# A nanobody against a Flavobacteriales HTH domain-containing protein

The target is an HTH domain-containing protein from Flavobacteriales, with this sequence: MNISKIKHFIHLIEKERTGSPQESATKIGTSERSIYLYVKCIKKELKAPVRYSRFRKTYYFSEPGNLTWEWKKKR

The starting nanobody, numbered sequentially along its chain, is: QVQLVETGGGLVQPGGSLKLSCAASGSISSSFRMGWYRQAPGKQRELVATMLRGVPTYSEDSVKGRFTISRDNAKNTVYLQMNSLKPEDTAVYYCNAFDVRNERLDYWGQGTQVTVSS

Here is the predicted structure of the unmutated complex.
Amino acid sequence: MNISKIKHFIHLIEKERTGSPQESATKIGTSERSIYLYVKCIKKELKAPVRYSRFRKTYYFSEPGNLTWEWKKKR
Amino acid sequence: QVQLVETGGGLVQPGGSLKLSCAASGSISSSFRMGWYRQAPGKQRELVATMLRGVPTYSEDSVKGRFTISRDNAKNTVYLQMNSLKPEDTAVYYCNAFDVRNERLDYWGQGTQVTVSS
């Protein structure tokens, strides 16, 4: 599983610009099956409430929260 | 049925401030995420900021630290405080109410023009 691709997908979810699963796969440079696996990982491992809207044709987060991917240096 | 009415747009100089208001009428449950989008000429509509159950849930990178979403539950009104405005913030700003549990319930205002120009 490619962390860079998952980060890119999460970024598109936050902007609500993923498109359908197939469009997401194209934008990320992966397979549609990988998109479903990323969604499962986001839900189960990262515990983020991702959902799909067929009306907006995008994935989105349905609850408040954020994911942090950076080491923060204390001052 | 929900109706959304935006006010507060206008012409402002770079560095200036505006506060947009979105008054909601009708039945708004706690599952509604309130949001601001903007669309500049020739560009796709983009998500600016959102709030769900009194908690800000998203803020676009280019507006972080400058724009603040807030809500007055008693007035059923959502605000967007826009500070340090830049010409690239010029757009039509739309209020949105989106039910995160029932995505068929997706309401939009008519939009308010914000123009940042010297």

Every structure and effect described here is computed rather than measured, and comes from how a structure prediction rates the interface.

## The CDR2 loop and the region around target Arg56

Our first trial is Thr57Phe, in the binder's CDR2, and it is predicted to bind better than the starting design. The threonine rests against target Pro64, while the longer phenylalanine reaches target Glu14 on a helix, a contact that binder Tyr58 now gives up.

CDR3 shifts as well. Binder Glu103 gains a hydrogen bond and packing with target Tyr60, while binder Val100 loses its backbone hydrogen bond to that tyrosine and its contact with target Ser62. The ring may help by covering more surface, although the rearrangement makes the cause hard to isolate. We keep Phe57, and this design becomes the running best.

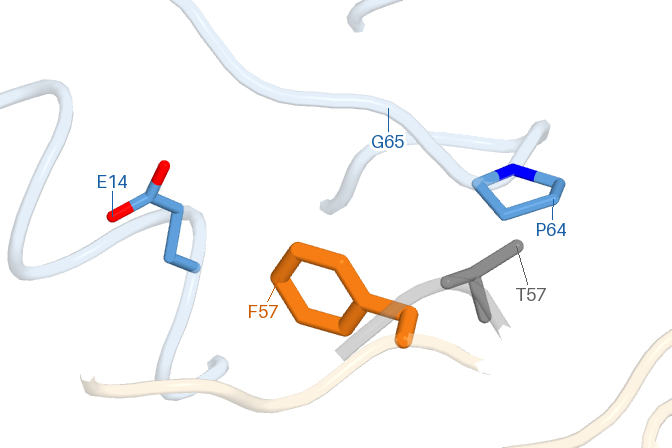
Thr57Phe is shown near target Glu14, Pro64 and Gly65, with the old side chain in gray, the new one in orange and target residues in blue. Only one of the repeated predictions is pictured each time, with dashes for its possible hydrogen bonds; the discussion ignores those that don't recur across predictions.

Next we try Asp106Arg, in CDR3. Predicted binding is far weaker than for the running best. The aspartate forms a salt bridge with Arg56, in a target loop, and with arginine in its place the binder has no reliably modelled position. A likely reason is that an attraction has become a repulsion between two positive charges. Asp106 stays.

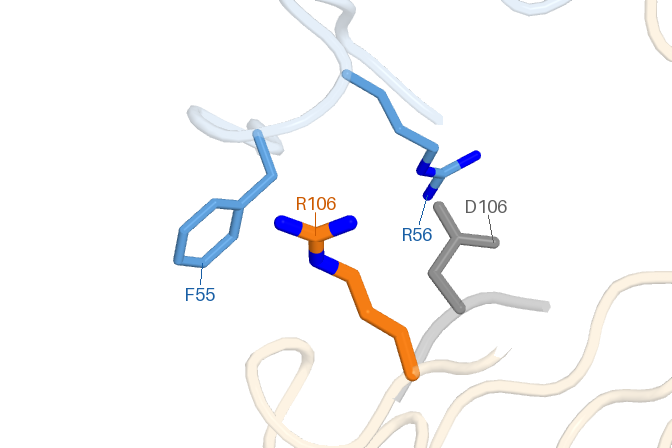
Asp106Arg is shown with target Phe55 and Arg56.

In CDR1, the replacement Arg33Tyr is expected to reduce affinity sharply. Binder Arg33 forms a salt bridge with target Glu16, but it also lies near the positive charge of target Arg56. Tyrosine would remove both the attraction and the repulsion, and the prediction no longer settles on a complex. That suggests the salt bridge is worth more than the nearby like charge costs, though a bulky ring may also fit poorly. We keep the arginine.

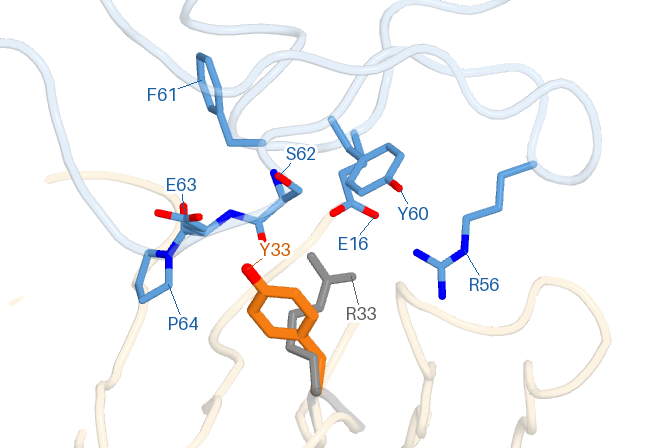
Arg33Tyr, laid onto the earlier design's pose, is shown with target Glu16, Arg56 and Tyr60 through Pro64.

Back in CDR3, Asp106Lys is predicted to bind much worse. Lysine is slimmer than arginine, but it too would put a positive charge where the aspartate pairs with target Arg56. Again no dependable complex emerges, so the trouble does not seem peculiar to arginine's shape. The running best is unchanged.

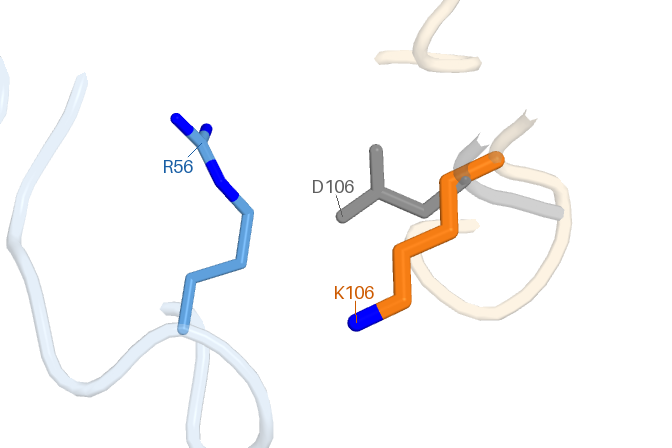
Asp106Lys is shown beside target Arg56.

Now consider Phe57Arg, in CDR2. This replacement is predicted to be tolerated, with about the same binding as the running best. Where the phenylalanine lies against target Glu14, the arginine leans on target Pro64 and donates a hydrogen bond to the backbone of target Gly65. So the position does not appear to require an aromatic ring, and a long polar side chain can find different contacts of similar value. With no clear gain, we stay with Phe57.

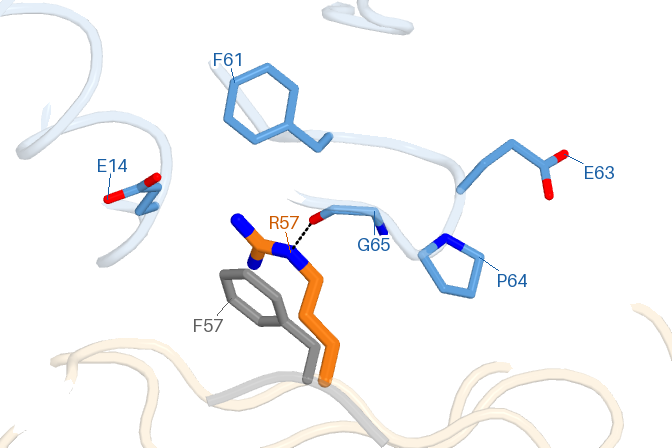
Phe57Arg is shown among target Glu14, Phe61, Glu63, Pro64 and Gly65.

Phe98Pro, in CDR3, is predicted to be severely damaging. The phenylalanine lies against target Arg56 and Tyr60, and an aromatic ring suits both, since it can associate with a positive guanidinium group or with another ring. The proline variant cannot be placed on the target with confidence. Proline takes away that broad surface, removes a backbone NH and restricts the loop's shape, and we cannot separate those effects here. Phe98 remains.

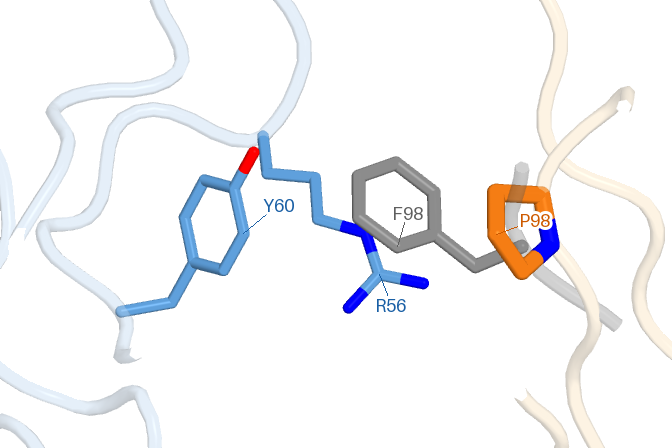
Phe98Pro, laid onto the earlier design's pose, is shown with target Arg56 and Tyr60.

With Asp106Glu, predicted binding is much weaker. Glutamate keeps the negative charge that pairs with target Arg56 and adds just one methylene group, yet the modelled complex becomes unreliable, as it does with arginine and lysine. Charge reversal therefore cannot be the whole explanation at this position. We can infer that the carboxylate needs to sit at aspartate's particular reach, either for the salt bridge or for the shape of CDR3. The aspartate is retained.

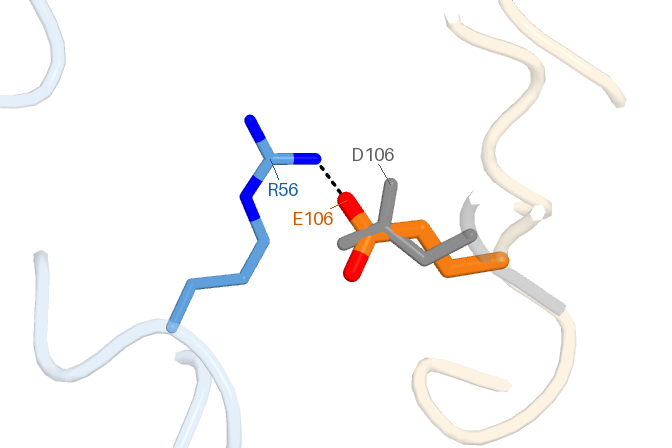
Asp106Glu is shown next to target Arg56.

Returning to CDR2, we try Phe57Leu, which is predicted to bind worse than the running best. Leucine leaves target Glu14 and settles against target Pro64, much as the original threonine does, while binder Tyr58 moves onto target Glu14 and Lys15. Being hydrophobic is apparently not enough. Phenylalanine and arginine both reach farther and end in a flat group, which may be what suits this surface. We keep Phe57.

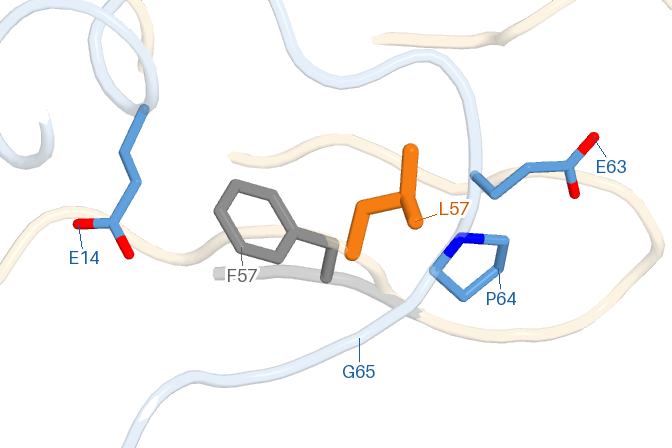
Phe57Leu is shown with target Glu14, Glu63, Pro64 and Gly65.

In the same loop, Leu52Lys is expected to reduce affinity greatly. The leucine makes a nonpolar contact with the ring of target Pro64, and the lysine variant yields no trustworthy arrangement of the two proteins. Target Glu63 is close by, so a positive charge might look attractive. But lysine probably brings a group that needs water into a spot better served by hydrophobic packing. Leu52 stays.

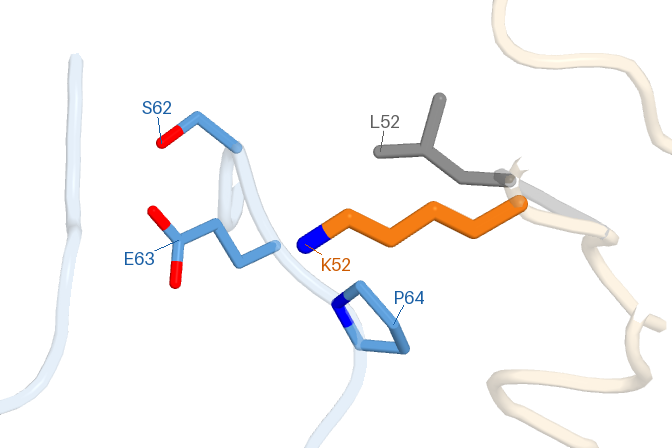
Leu52Lys, laid onto the earlier design's pose, is shown with target Ser62, Glu63 and Pro64.

## The target's strands and the loops beside them

We move to Glu103Asp, in CDR3, and this design is predicted to bind far better. The glutamate contacts target Ser53 and Tyr60, with a hydrogen bond to the tyrosine. The shorter aspartate instead forms hydrogen bonds with target Ser53 and the backbone of target Arg54, and it nestles against Ser53 and Phe55.

Elsewhere, binder Val100 recovers its backbone hydrogen bond to target Tyr60 and its contact with Ser62, and the backbone of framework Arg45 gains a hydrogen bond to target Arg17. The charge has not changed, so geometry is the likely explanation. A short carboxylate seems to fit where the target's strand turns into a loop, letting CDR3 seat more closely. Asp103 joins Phe57 in the running best.

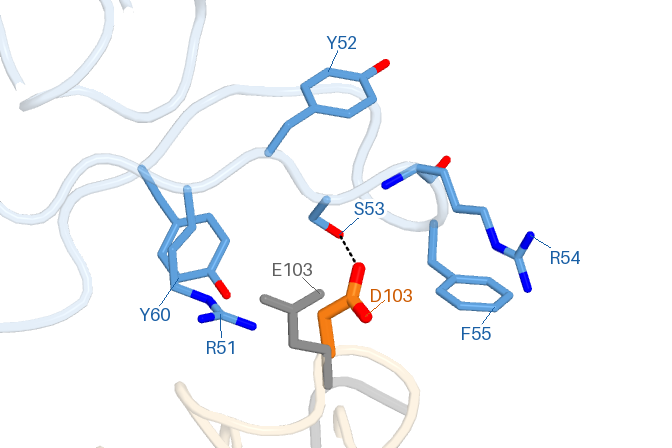
Glu103Asp is shown with target Arg51 through Phe55 and Tyr60.

For Arg53Phe, in CDR2, predicted binding is weaker. Binder Arg53 forms a salt bridge with target Glu63, which the phenylalanine trades for contact with target Pro64. Around it, binder Phe57 picks up target Glu63 and Pro64, binder Val100 adds packing against target Tyr60, and binder Val55 loses touch with Pro64. The added packing does not appear to make up for what is lost, and an acidic patch plausibly favors the positive side chain. We keep Arg53.

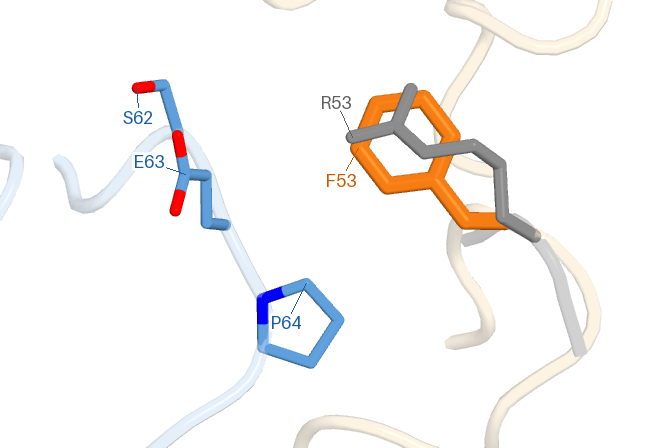
Arg53Phe is shown near target Ser62, Glu63 and Pro64.

The CDR3 replacement Val100Trp is predicted to be highly damaging. The valine's backbone forms hydrogen bonds with target Arg51 and Tyr60, both on strands, and the residue fits against target Ser62. With tryptophan, the prediction finds no convincing way to dock the binder. Backbone hydrogen bonds need a close approach, and the large indole probably holds the loop too far away. So a side chain can matter even where the backbone makes the key contacts. Val100 is retained.

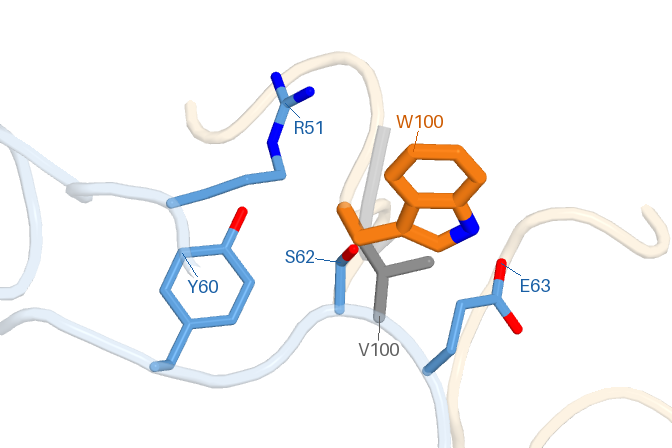
Val100Trp is shown with target Arg51, Tyr60, Ser62 and Glu63.

A little farther along CDR3, Arg104Asn is expected to reduce affinity. Both side chains lie against target Phe55, and no other contact is gained or lost, so the contacts alone do not explain the result. One possibility is that arginine's long chain and flat, positive tip suit the aromatic ring better than a short amide does. The running best keeps Arg104.

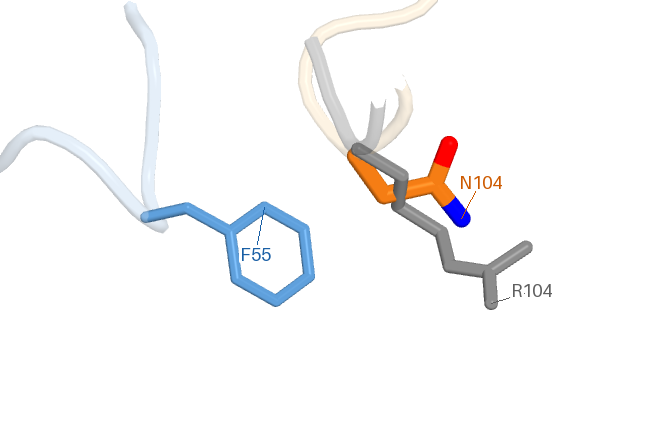
Arg104Asn is shown beside target Phe55.

## The patch around target Pro64 and the contacts of CDR3

Leu52Phe, in CDR2, leaves predicted binding essentially unchanged. In the running best, the leucine now touches both target Glu63 and Pro64. Phenylalanine does the same, although neighboring binder Arg53 loses its salt bridge to Glu63. The larger ring may offset that loss, or the bridge may be only part of what Arg53 contributes. Set beside the lysine trial, this suggests that position 52 needs nonpolar character more than an exact size. We carry on with leucine.

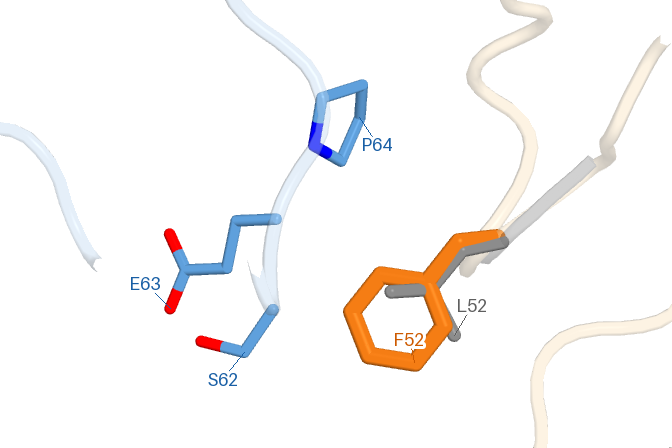
Leu52Phe is shown with target Ser62, Glu63 and Pro64.

Next comes Tyr58Asp, also in CDR2, which is predicted to be advantageous. By this stage the tyrosine has no consistent contact with the target, and the aspartate only grazes target Asn66, so direct contacts explain little. The clearer change is next door, where binder Phe57 now lies against target Glu63 and Pro64. Removing an idle, bulky ring may let its neighbor settle into place, although the new charge could also contribute. The running best now carries Phe57, Asp58 and Asp103.

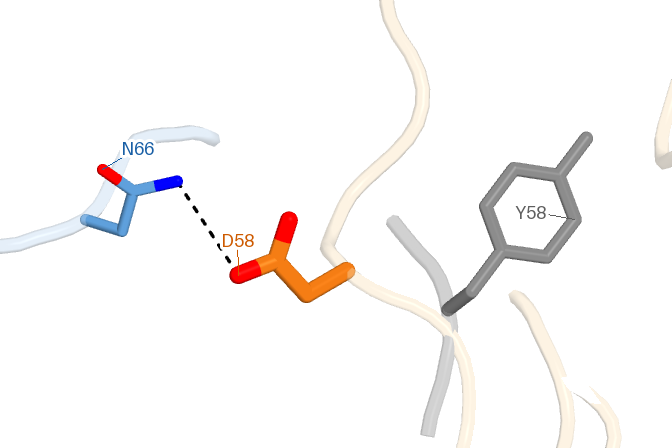
Tyr58Asp is shown near target Asn66.

In CDR3, Arg101Gln is predicted to bind about as well as the running best. The arginine holds target Arg51 through a backbone hydrogen bond. Glutamine preserves it and adds a side-chain hydrogen bond to the same residue, with no evident benefit. An exposed hydrogen bond often just replaces one with water, and the useful contact here seems to be the backbone's. Arg101 stays.

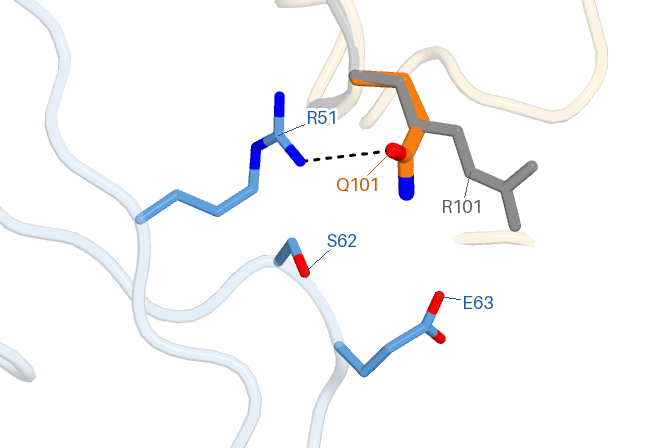
Arg101Gln is shown with target Arg51, Ser62 and Glu63.

With Pro56Ser, in CDR2, predicted binding is weaker. The proline only brushes target Pro64, and serine makes no lasting contact at all. Meanwhile, binder Phe57 leaves target Glu63 and Pro64 and returns to target Glu14. Proline's rigid backbone probably helps aim the neighboring ring, so a residue can be valuable while hardly meeting the target itself. We keep Pro56.

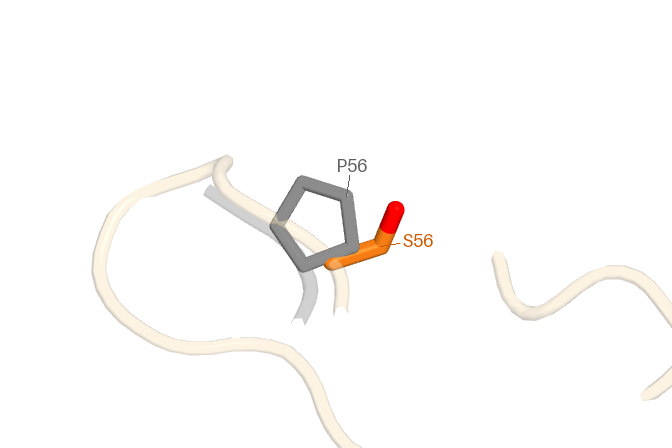
Pro56Ser is shown with no target residue close enough to be drawn.

One position along, Phe57Ile is predicted to bind worse. The phenylalanine spans target Glu63 and Pro64, whereas isoleucine reaches only the proline. That agrees with the earlier comparisons, in which threonine and leucine fall short of phenylalanine and arginine matches it. The position seems to reward reach and a flat surface more than a compact, branched shape. Phe57 remains.

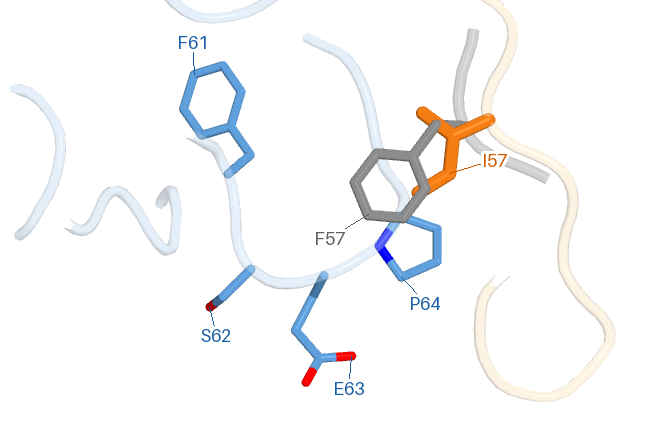
Phe57Ile is shown with target Phe61, Ser62, Glu63 and Pro64.

We turn to Asp106Gly, in CDR3, which is expected to reduce affinity drastically. Glycine removes the side chain that forms the salt bridge with target Arg56, and the binder's placement becomes uncertain. It brings neither bulk nor a repelling charge, so the loss of the aspartate itself seems to matter, perhaps along with added loop flexibility. Together with the arginine, lysine and glutamate trials, this points to a need for both negative charge and short reach. Asp106 stays.

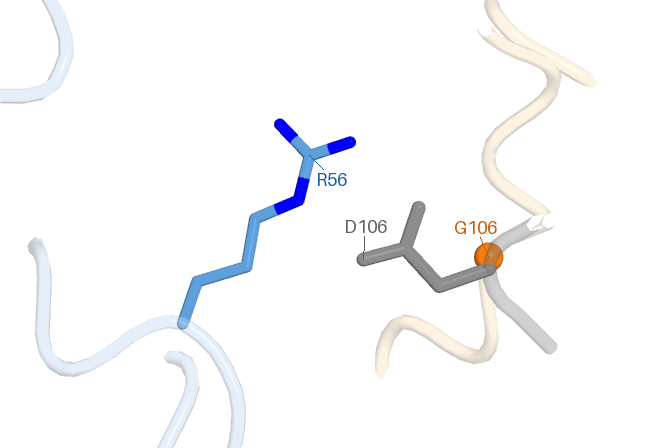
Asp106Gly, laid onto the earlier design's pose, is shown with target Arg56.

## The whole interface

The best design overall carries Thr57Phe, Tyr58Asp and Glu103Asp. It is predicted to bind far better than the starting nanobody, and its interface is modelled with confidence.

Its sequence is: QVQLVETGGGLVQPGGSLKLSCAASGSISSSFRMGWYRQAPGKQRELVATMLRGVPFDSEDSVKGRFTISRDNAKNTVYLQMNSLKPEDTAVYYCNAFDVRNDRLDYWGQGTQVTVSS

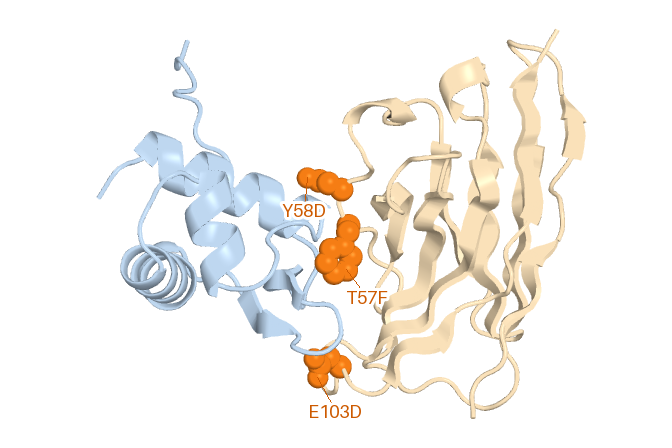
The whole final complex is shown with the target in pale blue, the binder in pale orange and the side chains that differ from the start as orange spheres.

So what does this target want from a binder? Around target Arg56 and Glu16, the predictions favor precisely placed partners: a short acid at binder position 106, an aromatic ring at 98 and arginine at 33. Binder Tyr37, Leu47 and Asn96 support this region, and binder Gln44 and Arg45 form hydrogen bonds with target Arg17, although none of these supporting positions is varied here.

Along the target's strands, the predictions favor a CDR3 that can come close. That means a compact residue such as valine at 100, backbone hydrogen bonds from 100 and 101, aspartate at 103, and arginine over asparagine at 104, against target Phe55. At both 103 and 106, aspartate is predicted to be far better than glutamate despite the identical charge.

Around target Glu63 and Pro64, they favor a nonpolar side chain at binder position 52, arginine at 53, proline at 56, a large, flat-ended side chain at 57, and aspartate over tyrosine at 58.

Above all, the predictions argue against replacing binder Asp106, trading Arg33 for tyrosine, or putting proline at 98, a bulky ring at 100 or lysine at 52.